The target was the PH domain of Xenopus laevis actin filament-associated protein 1-like 2: ALETSNYLNVLINSQWKSRYCCIKDGQLHFYQDRNKTKNAAQPVSLIGCDIIPQPTQDHLYSFRILQNGEELATLEAKSSEDMGHWLGLLLLESG

The starting binder was a nanobody (VHH) of 119 residues: QVQLVESGGGLVQAGGSLRLSCGASGTNPRAFFWGWYRQASGKQRELVASIVFGSITEYADSVKGRFTISRDNAKNTVYLQMNSLKPEDTAVYYCKAHIIAGRRVDDYWGQGTQVTVSS

A model of the two together, with the target as the first chain:
């Protein structure tokens, strides 16, 4: 099985920041690091969300999570393989 | 059980073309990532081409413009069209897929198919 927690780049206030991201109980959680001692953002519900790849020249593996047309997060994986891993997990949770 | 099976390898002269296929057998699995990797004798396995969501592709610099990855959704099969082949493309080519099965996402690898490009 592929890991359900790892670092991703997350777009926060127009800046890309590395965050430890975890899928738990139908939500995507964001922590400052793998110790999970500090929440870095409000969790995003994955139920019924849309996952939309949005590659650009500077961010080839980026994708958006939308719910009812509203953007909940913009994320970037480290490679196409990593992107495939995360997209599969997120789609499984979105149900 | 999901198994990936590669085909299409063989011996070809430099400048020639081959088309590799990789299909999932035994089930109708949901794959969201397909990758073609190659391993030349004495070297580490490297990603050659990948396709995510059936549309987002990536290629190694050494094959850009010569190789094309594509997917046939109806057959759950991925292809690698290899044109303008060079002796340095000689390797065993493997496919890999990330497949949703039940409540899990797992990696699967094929057994590999040999491609030999003669000068």
């Amino acid at each position: 099985a592929l890991e359900t927690s790892n670092y991703l780049n997350v777009l926060i206030n127009s800046q890309w920041k590395s965050r430890y991201c975890c899928i738990k109980d139908g939500q995507l959680h964001f922590y400052q690091d793998r110790n999970k001692t500090k929440n870095a953002a409000q969790p995003v519900s994955l139920i019924g969300c849309d996952i939309i790849p949005q590659p650009t020249q500077d961010h080839l593996y980026s994708f958006r999570i939308l719910q009812n047309g509203e953007e909940l997060a913009t994320l970037e994986a480290k490679s196409s393989e990593d992107m495939g891993h995360w997209l599969g997990l997120l789609l499984l949770e979105s149900g | 059980q999901v198994q990936l099976v590669e085909s299409g390898g063989g011996l070809v002269q430099a400048g020639g073309s081959l088309r590799l296929s990789c299909g999932a057998s035994g089930t109708n699995p949901r794959a969201f990532f397909w990758g073609w990797y190659r391993q030349a004798s004495g070297k580490q396995r490297e990603l050659v081409a990948s396709i995510v969501f059936g549309s987002i592709t990536e290629y190694a610099d050494s094959v850009k413009g010569r190789f094309t990855i594509s997917r046939d959704n109806a057959k759950n099969t991925v292809y690698l069209q290899m044109n303008s082949l060079k002796p340095e493309d000689t390797a065993v080519y493997y496919c890999k897929a990330h497949i949703i099965a039940g409540r899990r996402v797992d990696d699967y690898w094929g057994q590999g198919t040999q491609v030999t490009v003669s000068s």

The site centered on a target helical stretch from Ser80 to Leu92, flanked by Ala1 and Leu2 and by residues from Pro53 to Tyr61. The nanobody met it with all three CDR loops and framework Tyr37. Residues are numbered sequentially along each chain, not by an antibody scheme. None of these nanobodies was made or assayed, so every structure and outcome is a prediction.

## Step 1: H98F and R103G

With H98F and R103G, both in CDR3, predicted binding was improved. His98 had rested against target Glu81 and His85 and hydrogen-bonded to the His85 backbone. Phe98 gave up that bond but also reached Leu2 and Gly84, while position 103 only grazed Leu92 as either Arg or Gly. Nearby, binder Glu58 lost hold of target Tyr61. Neither change could be credited alone, and both entered the working design.

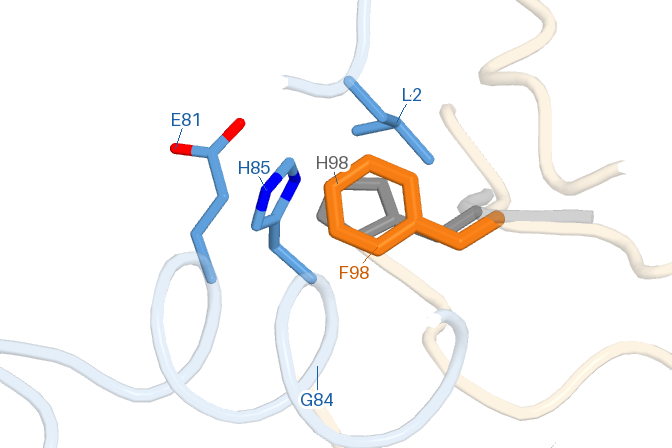
H98F beside target Leu2, Glu81, Gly84 and His85, with the old side chain gray, the new one orange and target residues blue. In every panel, a dashed line is a polar contact in that particular model; the text counts only contacts that most of the models share.

## Step 2: F33R and I100F

F33R in CDR1 and I100F in CDR3 were predicted to destabilize the complex severely. Phe33 had lain over target Ser80, Glu81 and Gly84, and Ile100 had brushed Gly88, Leu91 and Leu92. The variant could not be placed reliably, so its contacts were unknown. A charged arginine may be a poor substitute for a ring lying flat on a helix, or Phe100 may have been too bulky. Both were discarded.

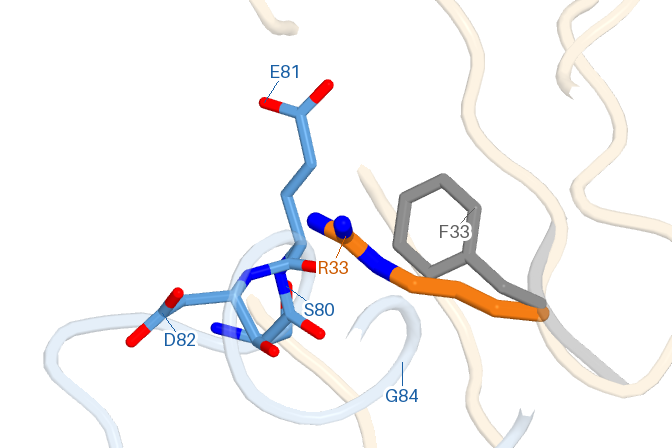
F33R laid onto the working design's pose, near target Ser80, Glu81, Asp82 and Gly84.

## Step 3: K96Y

The CDR3 change K96Y scored far below the working design. Lys96 had formed a salt bridge with target Glu81, and with tyrosine there no trustworthy binding pose emerged. Losing the positive charge, perhaps along with crowding by the ring, was the likely cause. Lys96 stayed.

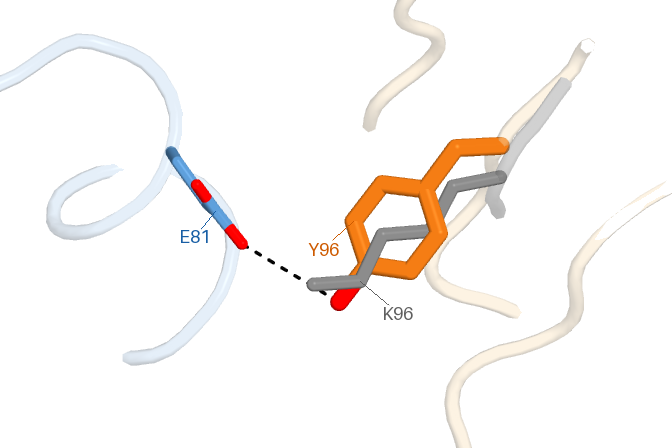
K96Y beside target Glu81.

## Step 4: E58N

E58N in CDR2 left predicted binding essentially unchanged. Glu58 had hydrogen-bonded to the side chain and backbone of target Ser80, whereas the shorter, neutral Asn58 bonded to and leaned against Tyr61. One polar partner apparently compensated for the other, and the change was not kept.

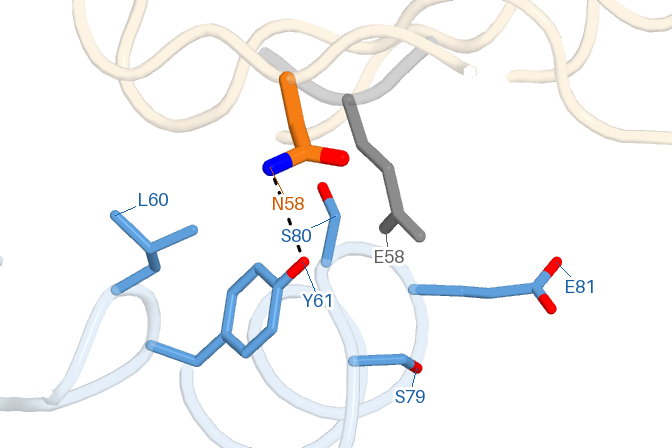
E58N near target Leu60, Tyr61 and Ser80.

## Step 5: F32V

F32V in CDR1 was computed to be favorable. In the working design Phe32 had covered target Gly84 and Gly88, and Val32 touched only Gly88. Elsewhere, binder Asp106 gained a hydrogen bond to the target Ala1 backbone, Asp107 met Leu2, and Ile56 moved from Tyr61 to Pro53. Glycines let a partner come close to a helix, so the smaller side chain may have helped neighboring loops settle. Val32 was carried forward.

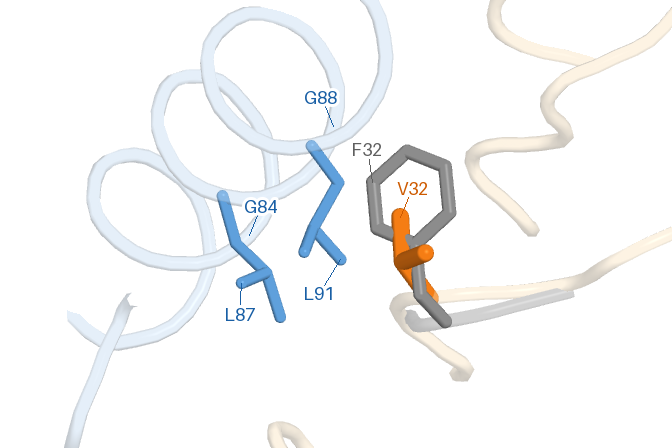
F32V near target Gly84, Leu87, Gly88 and Leu91.

## Step 6: S55D

Predicted binding was improved by S55D in CDR2. Neither serine nor aspartate made a lasting contact with the target, and binder Asp106 lost its bond to Ala1, so the contacts did not explain the gain. Asp55 joined the working design.

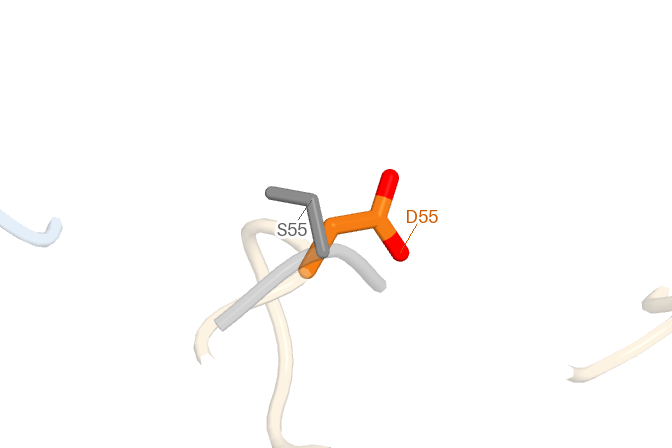
S55D, with no target residue close enough to be drawn.

## Step 7: D107M

D107M in CDR3 scored about level with the working design. Asp107 had sat against target Leu2, which methionine only skimmed. A hydrophobic side chain seemingly found little to bury here, and the aspartate remained.

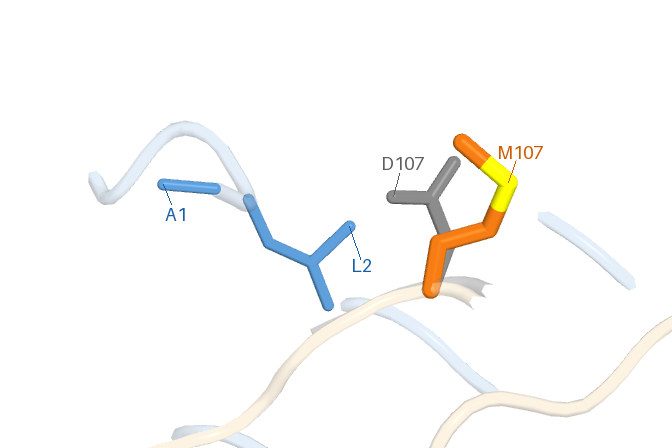
D107M near target Ala1 and Leu2.

## Step 8: V105P and D107E

Together, the CDR3 changes V105P and D107E were computed to be highly unfavorable. Pro105 kept the valine's contacts with target Leu2, Gly88, Leu89 and Leu92, but Glu107 and binder Phe98 both came away from Leu2. Proline restricts the backbone and has no amide hydrogen to donate, so it may have distorted the loop, though the glutamate could also have contributed. Neither was kept.

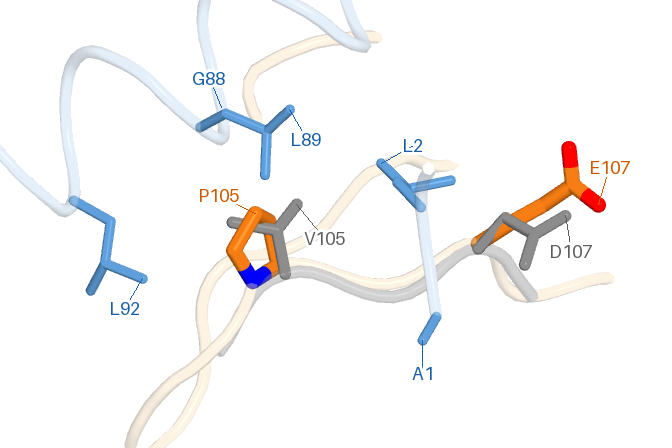
V105P and D107E near target Ala1, Leu2, Gly88, Leu89 and Leu92.

## Step 9: I100S and D106Y

Predicted binding was reduced when I100S and D106Y were made in CDR3. Ile100 had rested on target Gly88, while serine only brushed Leu92. Tyr106 settled against Ala1, which the aspartate had merely grazed; binder Arg104 also reached Ala1, and Val105 gained a backbone hydrogen bond with Leu2. These additions may have failed to repay the lost hydrophobic cover on the helix. The pair was dropped.

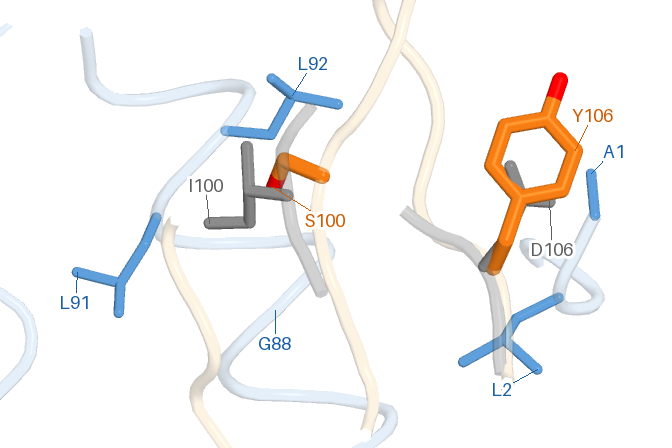
I100S and D106Y near target Ala1, Leu2, Gly88, Leu91 and Leu92.

## Step 10: F98M and G103K

F98M with G103K made no appreciable difference to predicted binding. Met98 retained the ring's contacts with target Glu81, Gly84 and His85 but not Leu2, and Lys103, like the glycine, hardly reached Leu92. This suggested that position 98 did not require an aromatic ring. The working design stood.

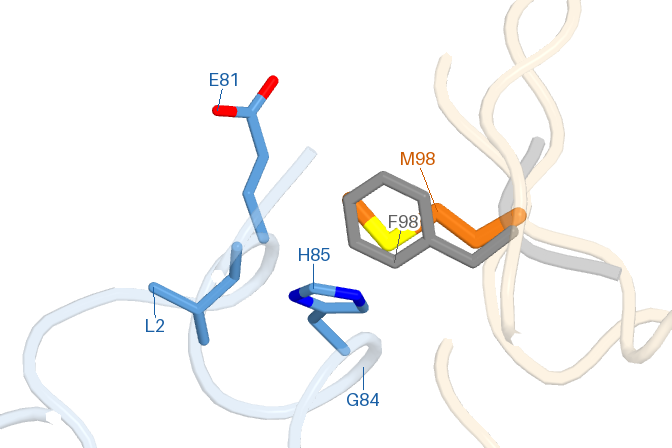
F98M beside target Leu2, Glu81, Gly84 and His85.

## Step 11: R30P

R30P in CDR1 was computed to be roughly neutral. Arg30 had only a glancing contact with target Leu91, and proline had no steady one. Binder Val32 and Ile100 touched more of the helix, without net benefit. Position 30 appeared peripheral, and the arginine stayed.

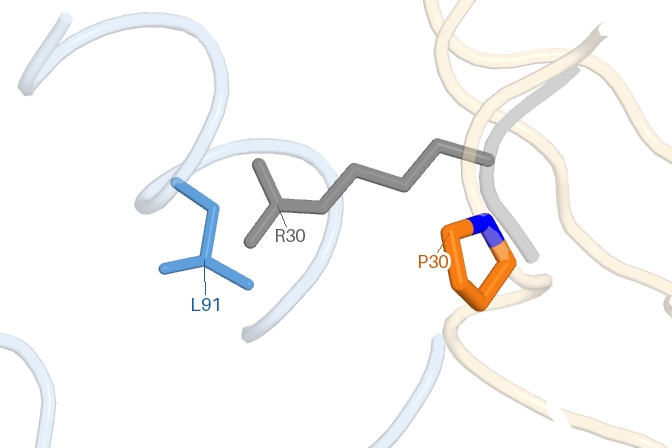
R30P near target Leu91.

## Step 12: E58D and F98T

E58D and F98T were predicted to stabilize the complex. Glu58 had by now been hydrogen-bonding to both target Tyr61 and Ser80; the shorter Asp58 kept the Tyr61 bond and lay against Leu60. Thr98 touched only His85, giving up Leu2, Glu81 and Gly84. Meanwhile, binder Val52 reached Ser80, Ile56 reached Leu60, and Asp107 traded Leu2 for a hydrogen bond to His85. Shorter side chains may have allowed a closer fit, although their separate effects were unknown. Both were carried forward.

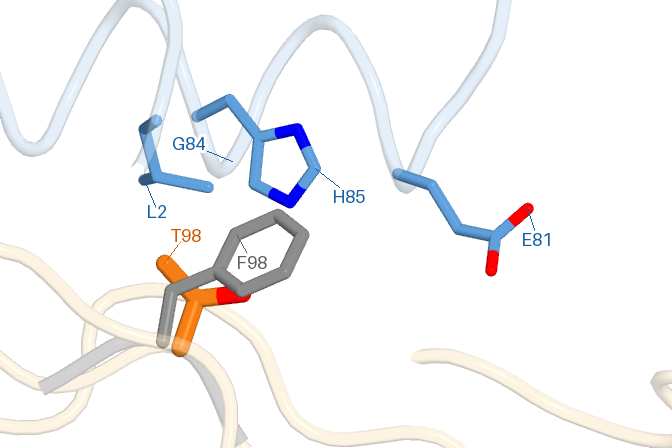
F98T beside target Leu2, Glu81, Gly84 and His85.

## Step 13: I100V

I100V scored below the working design. Both side chains lay on target Gly88, so the contacts showed no obvious cause. Valine is one carbon smaller and presumably covered less of the helix, a reading consistent with the serine variant in step 9. Ile100 was retained.

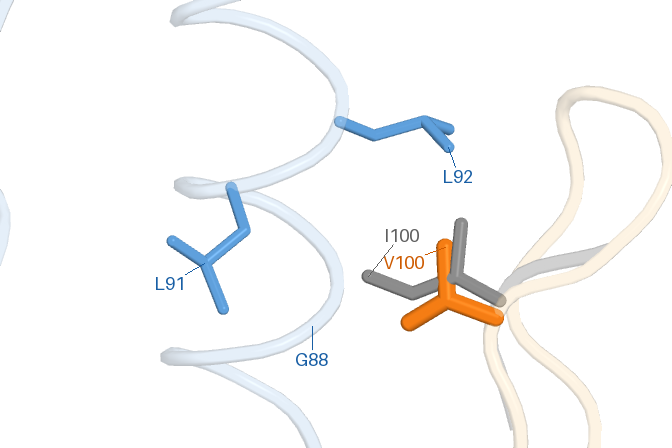
I100V near target Gly88, Leu91 and Leu92.

## Step 14: D106N

Predicted binding was about the same with D106N. Asp106 had grazed target Ala1, and asparagine grazed Leu2 instead. The negative charge seemed to matter little at this edge of the site, and the change was not adopted.

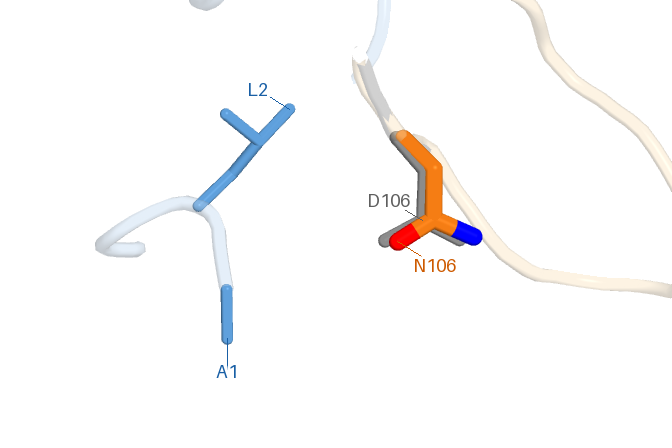
D106N near target Ala1 and Leu2.

## Step 15: D58E and G103Y

The combination of D58E and G103Y was computed to be unfavorable. Glu58 kept the hydrogen bond to target Tyr61 but rested on that ring rather than on Leu60. Tyr103, for all its size, touched Leu92 as lightly as the glycine had. Either the lost Leu60 contact or reduced flexibility in CDR3 could have been responsible. Both changes were set aside.

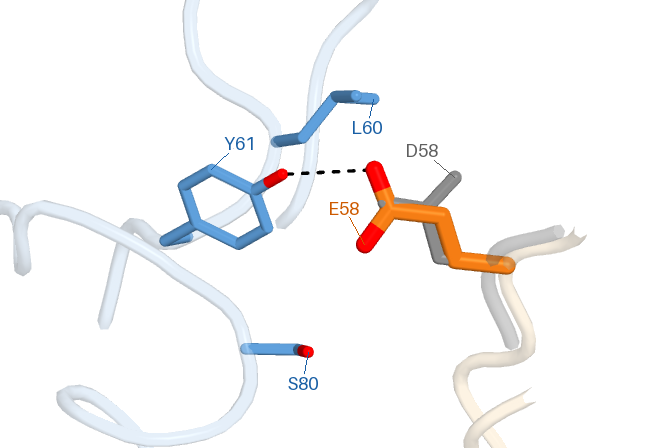
D58E near target Leu60, Tyr61 and Ser80.

## Step 16: F53L and V105Y

F53L in CDR2 and V105Y in CDR3 sharply reduced predicted binding. Phe53 had nestled against target Pro53, Leu87 and Leu91, all of which leucine only just reached. Tyr105 kept Leu2, Gly88 and Leu89 but exchanged Leu92 for His85. Two hydrophobic patches were disturbed at once, so the loss could not be assigned to either, and neither change was kept.

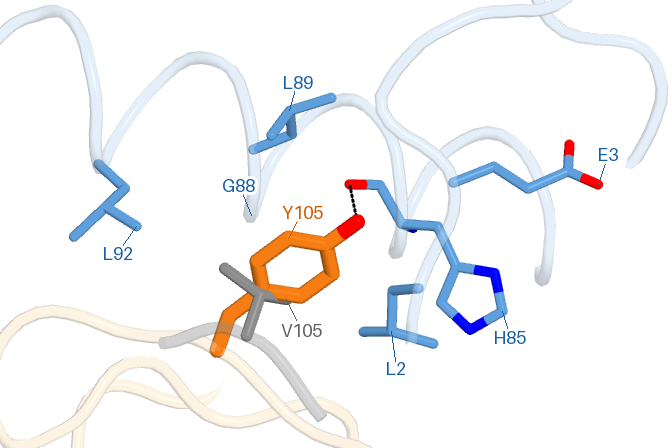
V105Y near target Leu2, His85, Gly88, Leu89 and Leu92.

## The final design

The best design came from step 12 and carried F32V, S55D, E58D, H98T and R103G. It scored far above the starting nanobody, with a confidently predicted interface.

Its sequence was: QVQLVESGGGLVQAGGSLRLSCGASGTNPRAVFWGWYRQASGKQRELVASIVFGDITDYADSVKGRFTISRDNAKNTVYLQMNSLKPEDTAVYYCKATIIAGGRVDDYWGQGTQVTVSS

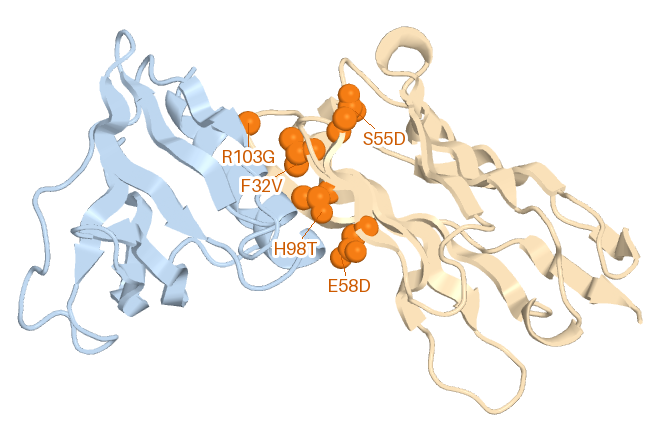
The whole final complex, with the target pale blue, the binder pale orange and side chains that differ from the start as orange spheres.

The predictions favored a binder that paired polar anchors with closely fitted hydrophobic cover. Target Glu81 called for a positive partner, binder Lys96, supported by a hydrogen bond from Tyr37 and the neighboring ring of Phe33. Binder Ser50 bonded to Ser80, Asp58 to Tyr61 and Asp107 to His85, though positions 58 and 107 each tolerated a neutral replacement earlier on.

Around target Gly84 and Gly88, size mattered in both directions: binder position 32 did better as valine than phenylalanine, while position 100 did better as isoleucine than valine. Compact Thr98 suited His85, at least alongside Asp58. The hydrophobic flanks were held by binder Phe53 on Pro53, Leu87 and Leu91, by Ile56 on Pro53, Pro55 and Leu60, and by Val105 on Leu2, Leu89 and Leu92. Asp55 was favored for no visible reason.

The predictions argued most directly against tyrosine in place of Lys96 and against shrinking Ile100. They also discouraged replacing Phe33, Phe53 or Val105, although those large losses all came from paired changes.